Q: What surface of the target does the binder cover?

A: The target is a toxin from Hyphomicrobiales, possibly just one domain of it. The binder, a nanobody, covers one side of a helix and a neighboring, largely hydrophobic patch by the target's N-terminus. All structures and outcomes here come from computation, and no affinity is measured.

Q: Here are the sequences, each numbered sequentially rather than by an antibody scheme.

Target: MDIRWSDEKNDLLKLKFGFGFERIIIALSDGKLLSDRHHVNEERYPHQRQLIIEIEAYAFVVPYVETEDGIFLKTFFPSRKATRDYLKGEAP

Starting binder: QVQLVESGGGLVQAGGSLRLSCVVSGSTISKNLLGWYRQAPGKQRELVAAIYGDAPGVYVDSVKGRFTISKDNAKKTVYLQMNSLKPEDTADYFCNLVIDLLKGEGVWGQGTQVTVSS

Computed backbone of the complex, before any changes:
Amino acid sequence: MDIRWSDEKNDLLKLKFGFGFERIIIALSDGKLLSDRHHVNEERYPHQRQLIIEIEAYAFVVPYVETEDGIFLKTFFPSRKATRDYLKGEAP
Amino acid sequence: QVQLVESGGGLVQAGGSLRLSCVVSGSTISKNLLGWYRQAPGKQRELVAAIYGDAPGVYVDSVKGRFTISKDNAKKTVYLQMNSLKPEDTADYFCNLVIDLLKGEGVWGQGTQVTVSS
Repeated sequence: MDIRWSDEKNDLLKLKFGFGFERIIIALSDGKLLSDRHHVNEERYPHQRQLIIEIEAYAFVVPYVETEDGIFLKTFFPSRKATRDYLKGEAP
Repeated sequence: QVQLVESGGGLVQAGGSLRLSCVVSGSTISKNLLGWYRQAPGKQRELVAAIYGDAPGVYVDSVKGRFTISKDNAKKTVYLQMNSLKPEDTADYFCNLVIDLLKGEGVWGQGTQVTVSS
């Protein structure tokens, strides 16, 4: 499975959060995937999916698209709603 | 059928070094996520380092600056160079080749024991 991202985006994420997609890879490899779902706005992003990842007891949303050989990670952000829904037992 | 065989473990004094190898058969490794994990007695298995594609390896904080993951795609081998070993590094070390990261599917080796004495 090929996992790719934009290096420019990764640099911006590192500036904003102090870590980049490398931390997402660590979390996935550590079994911290909470969900793999369609994008909440399927009308606007019909080909985009979301990983929900636990990092230090908080949920991050990771939008991605499937590619021929794997996946392309687009960005990530922390989510108060996803933390409540997936880590506090209030999933829909 | 994909198989992974680890080697290079052993007994070493604190501050010493070991190099672990993981030979993969039945698959290429150039486009795969590969990782080294460890498990101490009575503890859960934990990630140590991972490598994918041609990107630099990623590490957990407890081993950054001491451990280096690398690979040789032609030899289908993944390495873990462990320097400045500490007694808390004592564990069984396993390599993993990810088949489907999103489903948590992968292939594990049998493990190689690393024991670090003080």

Where do they meet?

A: The binder's Leu33, Tyr37, Leu47, Val58 and Leu101 lie along the target's Glu22, Ile25, Ile26, Leu28 and Ser29. The binder's Leu102 reaches the target's Met1, Leu51 and Tyr64.

Q: Each mutant is built on the best design so far and compared with it. What is the expected affinity change for Leu101 to Trp?

A: A decrease. Leu101, in CDR3, rests against the target's Leu28, whereas the mutant cannot be placed with confidence. The broad indole ring may be too bulky beside the helix.

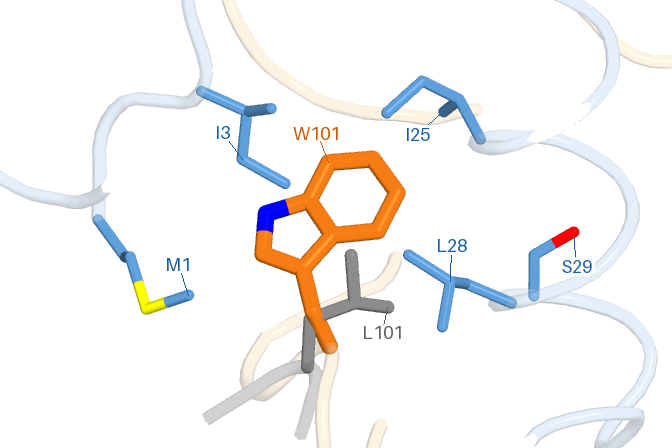
Leu101 to Trp, with the old side chain gray, the new one orange, and the target's Met1, Ile3, Ile25, Leu28 and Ser29 blue. The close-ups each come from a single predicted structure, whose polar contacts are dashed; the text follows the consensus of the predictions, so the two can differ.

Q: How would binding shift with Tyr52 to Phe, Leu101 to Arg and Leu102 to Ile?

A: It is predicted to weaken. Tyr52, in CDR2, only grazes the target's Ile3, while both leucines make hydrophobic contacts. The mutant has no reliable placement. A charge beside the target's Leu28 could be costly, but the three mutations cannot be separated here.

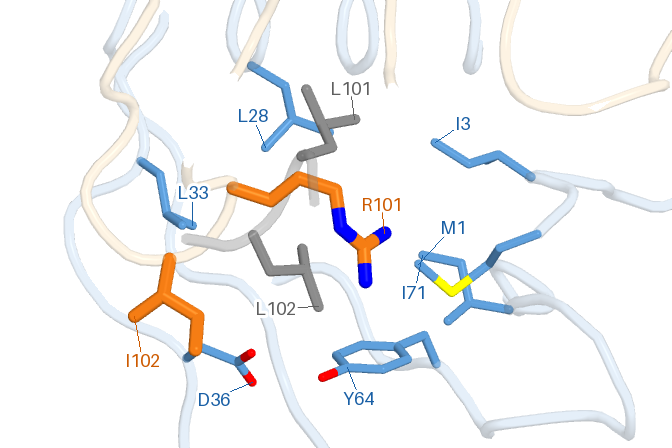
Leu101 to Arg and Leu102 to Ile, with target residues including Met1, Leu28 and Tyr64.

Q: With Gly57 to Phe, is binding tightened or loosened?

A: Seemingly neither, in the prediction. This CDR2 glycine has no steady contact, while the ring reaches the target's Trp5, Glu22, Ile25 and Ile26. The binder's Leu101 also gains helix contacts, but its Leu47 and Val58 lose some, perhaps canceling the benefit. The starting design stays.

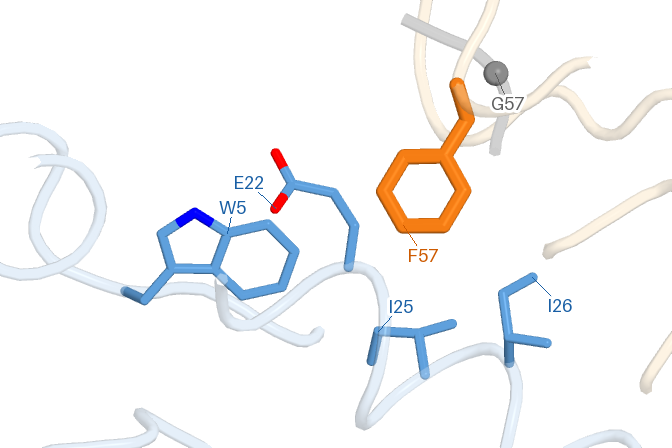
Gly57 to Phe, with the target's Trp5, Glu22, Ile25 and Ile26.

Q: What affinity change is expected from Leu102 to Ile alone?

A: A decrease. Leucine fits against the target's Met1, Leu51 and Tyr64, but isoleucine leaves the binding mode uncertain. It is just as hydrophobic and branches closer to the backbone, which suggests that shape matters here.

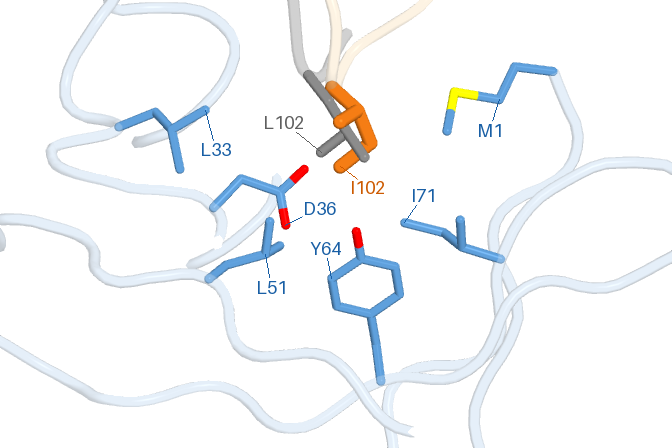
Leu102 to Ile, with target residues including Met1, Leu51 and Tyr64.

Q: How would binding respond to Asn32 to Lys, Tyr52 to Phe and Gly57 to Phe?

A: It is predicted to strengthen. In CDR1, Asn32 only brushes the target's Met1, whereas lysine forms a salt bridge with the target's Asp2. Phe52, lacking tyrosine's hydroxyl, settles against the target's Ile3 and Trp5, and Phe57 meets its Ile26. The binder's Lys31 now lies along the target's first strand, hydrogen-bonding backbone to backbone with Ile3, though the binder's Leu47 and Val58 lose helix contacts. The credit belongs to the set, and all three are carried forward.

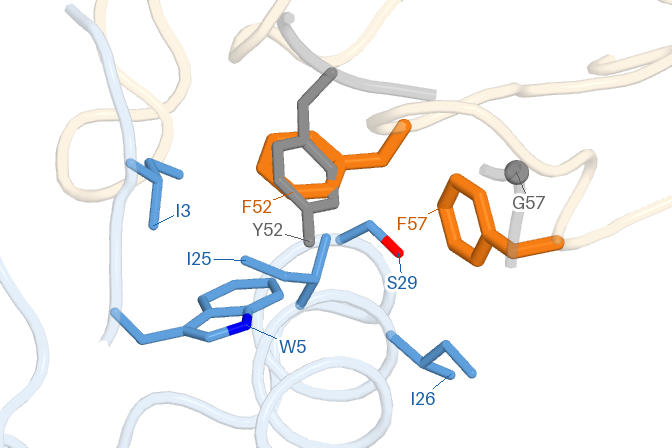
Tyr52 to Phe and Gly57 to Phe, with the target's Ile3, Trp5, Ile25, Ile26 and Ser29.

Q: Does Lys32 to Thr tighten or loosen binding?

A: It loosens it, by the look of the prediction. Short, neutral threonine makes no steady contact, so the salt bridge to the target's Asp2 disappears. The binder's Lys31 also loses its backbone bond to the target's Ile3, suggesting that the charge pair helps hold CDR1 against the strand.

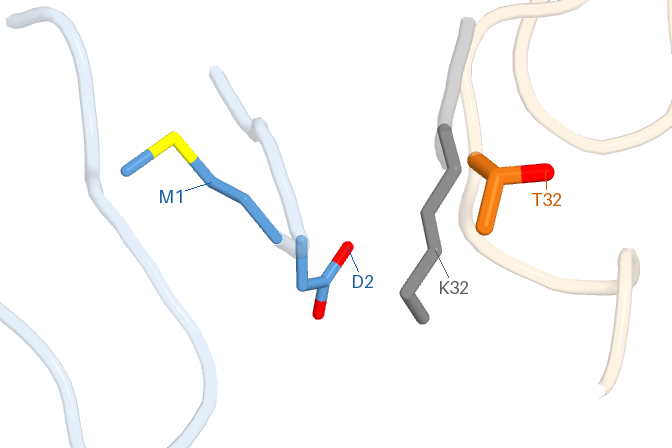
Lys32 to Thr, with the target's Met1 and Asp2.

Q: What is the expected affinity change for Ile29 to Phe, Ala55 to Gly and Phe57 to Gly?

A: A large decrease. Of these, only Phe57 steadily touches the target, at Ile26, and the mutant's placement is doubtful. Two new glycines could make CDR2 too flexible, or the larger residue 29 could disturb CDR1, but neither effect is isolated.

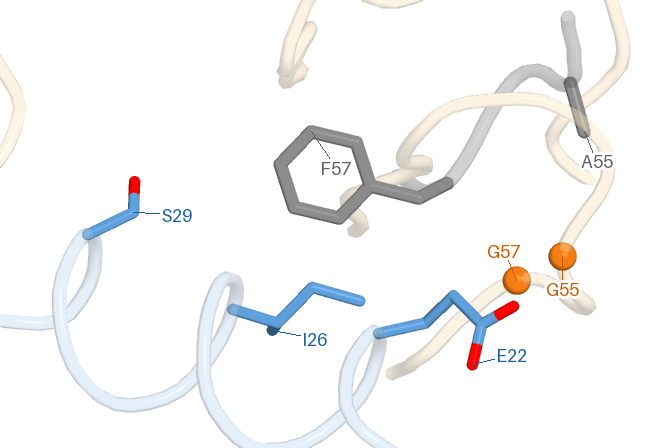
Phe57 to Gly and Ala55 to Gly, with the target's Glu22, Ile26 and Ser29.

Q: How would binding shift if the binder took on Asp100 to Val?

A: It is predicted to weaken sharply. Asp100, in CDR3, leans on the target's Met1, and valine yields no trustworthy complex. That contact alone does not explain the loss. Aspartate may support the loop's shape or complement the positive N-terminus.

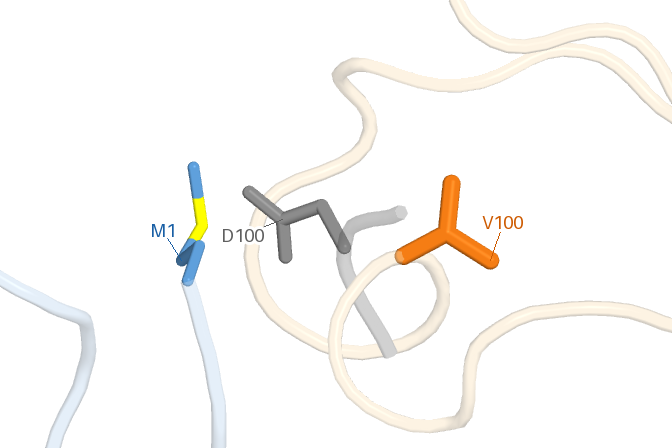
Asp100 to Val, with the target's Met1.

Q: With Lys31 to Arg, is binding tightened or loosened?

A: Tightened, according to the prediction. Arginine keeps lysine's contacts with the target's Asp2 and Arg4 and the backbone bond to its Ile3. It adds a side-chain hydrogen bond to that same residue's backbone, which apparently outweighs sitting near the positive Arg4. This becomes the best design so far.

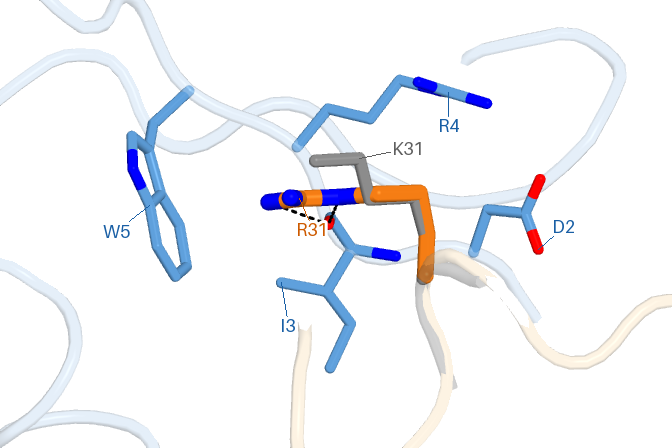
Lys31 to Arg, with the target's Asp2, Ile3, Arg4 and Trp5.

Q: What affinity change is expected for Leu101 to Gln?

A: A large decrease. Leucine now nestles among the target's Ile3, Ile25, Leu28 and Ser29, while glutamine leaves no convincing arrangement. A polar amide probably suits this greasy site poorly. Given the tryptophan result, both size and hydrophobicity seem to count.

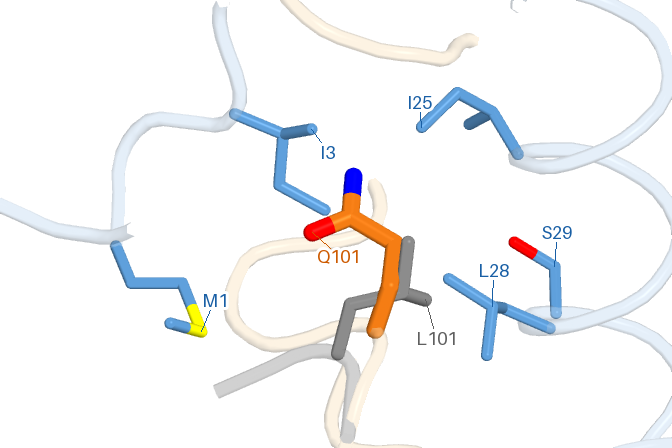
Leu101 to Gln, with the target's Met1, Ile3, Ile25, Leu28 and Ser29.

Q: How would Ile99 to Leu shift binding?

A: It is not predicted to shift. Either CDR3 residue forms a backbone hydrogen bond with the target's Met1, an interaction that need not depend on side-chain branching. Ile99 stays.

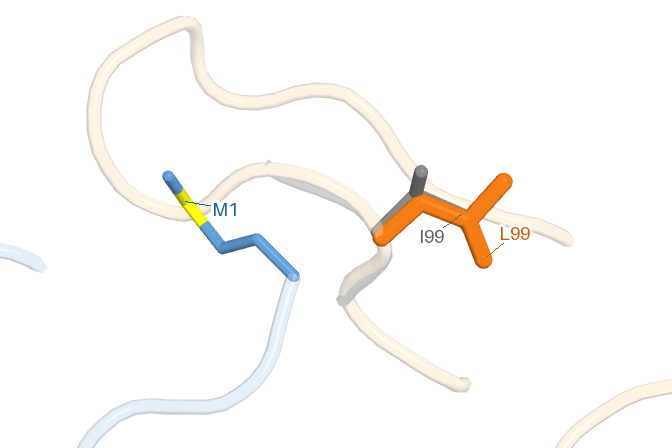
Ile99 to Leu, with the target's Met1.

Q: Do Thr28 to Asp, Phe52 to Gly and Asp100 to Ile tighten or loosen binding?

A: They loosen it greatly, in the prediction. Residue 28 loses its faint touch on the target's Asp2, and residue 100 leaves the target's Met1. Glycine gives up the ring's contacts with the target's Ile3 and Trp5, merely skimming Met1. The binder shifts, with Arg31 bonding to the target's backbone at Asp2 instead of Ile3. Any of the three could contribute.

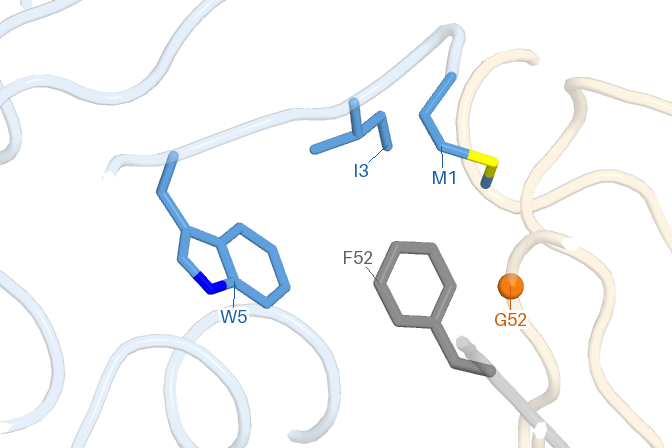
Phe52 to Gly, with the target's Met1, Ile3 and Trp5.

Q: What is the expected affinity change for Gly104 to Arg?

A: None to speak of. This CDR3 glycine has no steady contact, and arginine reaches the target's Gly31 without forming a salt bridge. Such a peripheral touch seems to add little, so Gly104 stays.

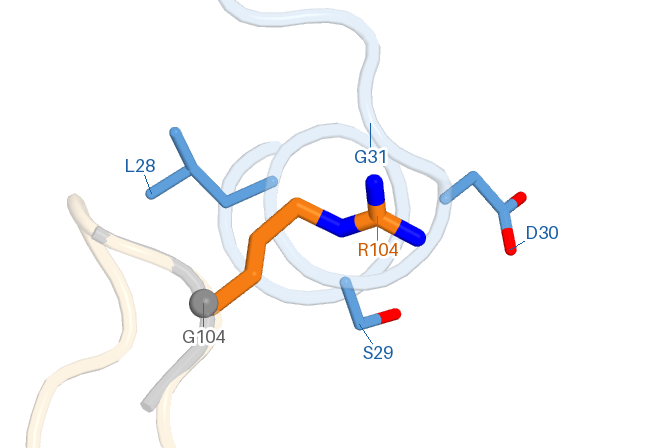
Gly104 to Arg, with the target's Leu28, Ser29, Asp30 and Gly31.

Q: How would binding shift with Arg31 to Ile, Phe52 to Met and Phe57 to Leu?

A: It is predicted to weaken greatly. Isoleucine still touches the target's Asp2 but loses its Arg4 and the hydrogen bonds to its Ile3. Met52 keeps the target's Ile3 and Trp5, while Leu57 keeps Ile25 and trades Ile26 for Glu22. The binder's Lys32 and Asp100 also leave the target's Met1. Weaker strand pairing is a plausible cause, though both rings are removed too.

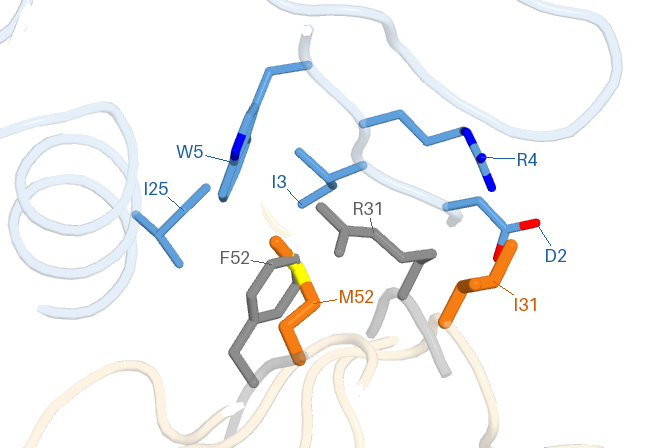
Arg31 to Ile and Phe52 to Met, with the target's Asp2, Ile3, Arg4, Trp5 and Ile25.

Q: With Leu102 to Tyr, is binding tightened or loosened?

A: Loosened a great deal, the prediction suggests. Leucine sits among the target's Met1, Leu28, Leu51 and Ile71, and the tyrosine mutant finds no dependable position. As with isoleucine, a poor fit seems likely, here from a larger ring with a polar tip.

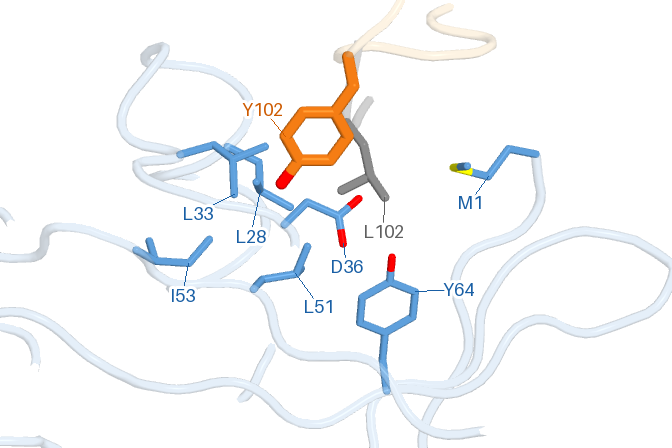
Leu102 to Tyr, overlaid on the earlier design's pose, with target residues including Met1, Leu28, Leu51 and Tyr64.

Q: What affinity change is expected from Arg31 to Lys, Asp54 to Asn and Val58 to Asp?

A: A decrease. Lysine keeps the backbone pairing with the target's Ile3 but loses arginine's extra hydrogen bond. Residue 54 makes no steady contact either way, while Asp58, unlike valine here, touches the target's hydrophobic Ile26. The result agrees with the earlier preference for arginine, although that new charge could also hurt.

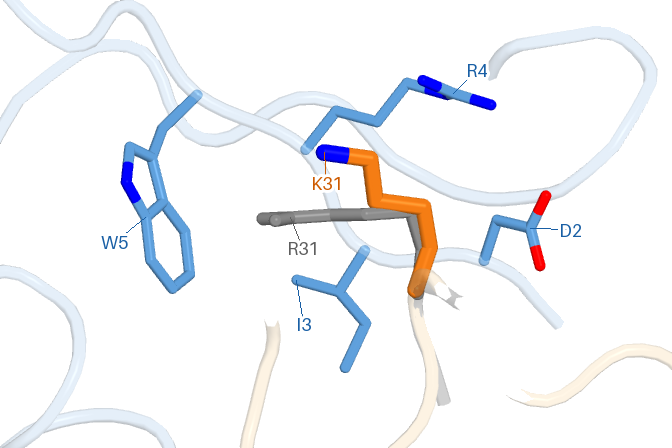
Arg31 to Lys, with the target's Asp2, Ile3, Arg4 and Trp5.

Q: How would binding shift if the binder took on Leu33 to Val?

A: It is predicted to strengthen. Both CDR1 residues only graze the target's Ile25 and Ser29, so their own contacts do not explain it. The binder's Phe57 gains contact with the target's Ser29, and perhaps the smaller valine lets that ring settle. Val33 is kept.

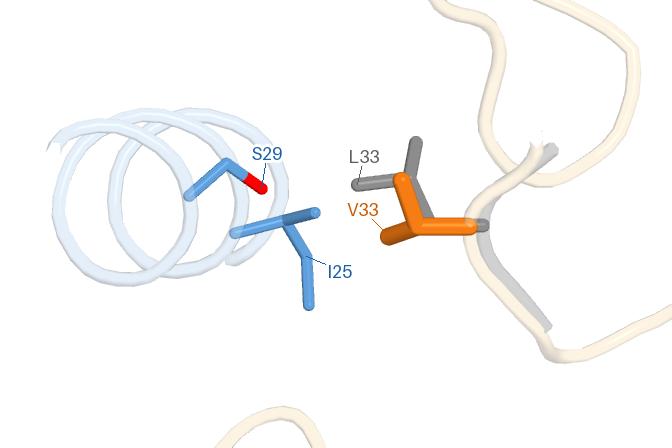
Leu33 to Val, with the target's Ile25 and Ser29.

Q: Which design is best overall?

A: The one carrying Lys31 to Arg, Asn32 to Lys, Leu33 to Val, Tyr52 to Phe and Gly57 to Phe. It is predicted to bind far better than the start, with a confidently modelled interface.

Final binder: QVQLVESGGGLVQAGGSLRLSCVVSGSTISRKVLGWYRQAPGKQRELVAAIFGDAPFVYVDSVKGRFTISKDNAKKTVYLQMNSLKPEDTADYFCNLVIDLLKGEGVWGQGTQVTVSS

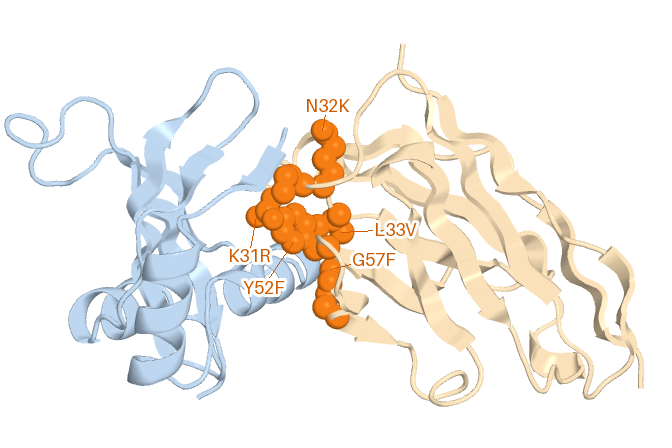
The whole final complex, with the target pale blue, the binder pale orange, and side chains that differ from the start as orange spheres.

Q: What does this target want from a binder?

A: The predictions favor polar contacts along its first strand and well-fitted hydrophobic side chains beside it. In CDR1, that means Arg31 hydrogen-bonding to the target's Ile3 backbone, Lys32 pairing with its Asp2, and a compact valine at binder position 33. In CDR2, Phe52 covers the target's Ile3, Trp5 and Ile25, and Phe57 its Ile26 and Ser29, though neither ring is shown to help alone.

In CDR3, they favor Leu101 between the target's strand and helix, and Leu102 among its Met1, Leu28, Leu51, Tyr64 and Ile71. The binder's Asp100 and the backbone of its residue 99 hold the target's Met1. Leucine at binder position 99 and arginine at 104 are tolerated without gain. The predictions argue against bulky or polar replacements for Leu101 and Leu102, even isoleucine at 102, a branched hydrophobic residue at 100, and giving up the salt bridge at 32.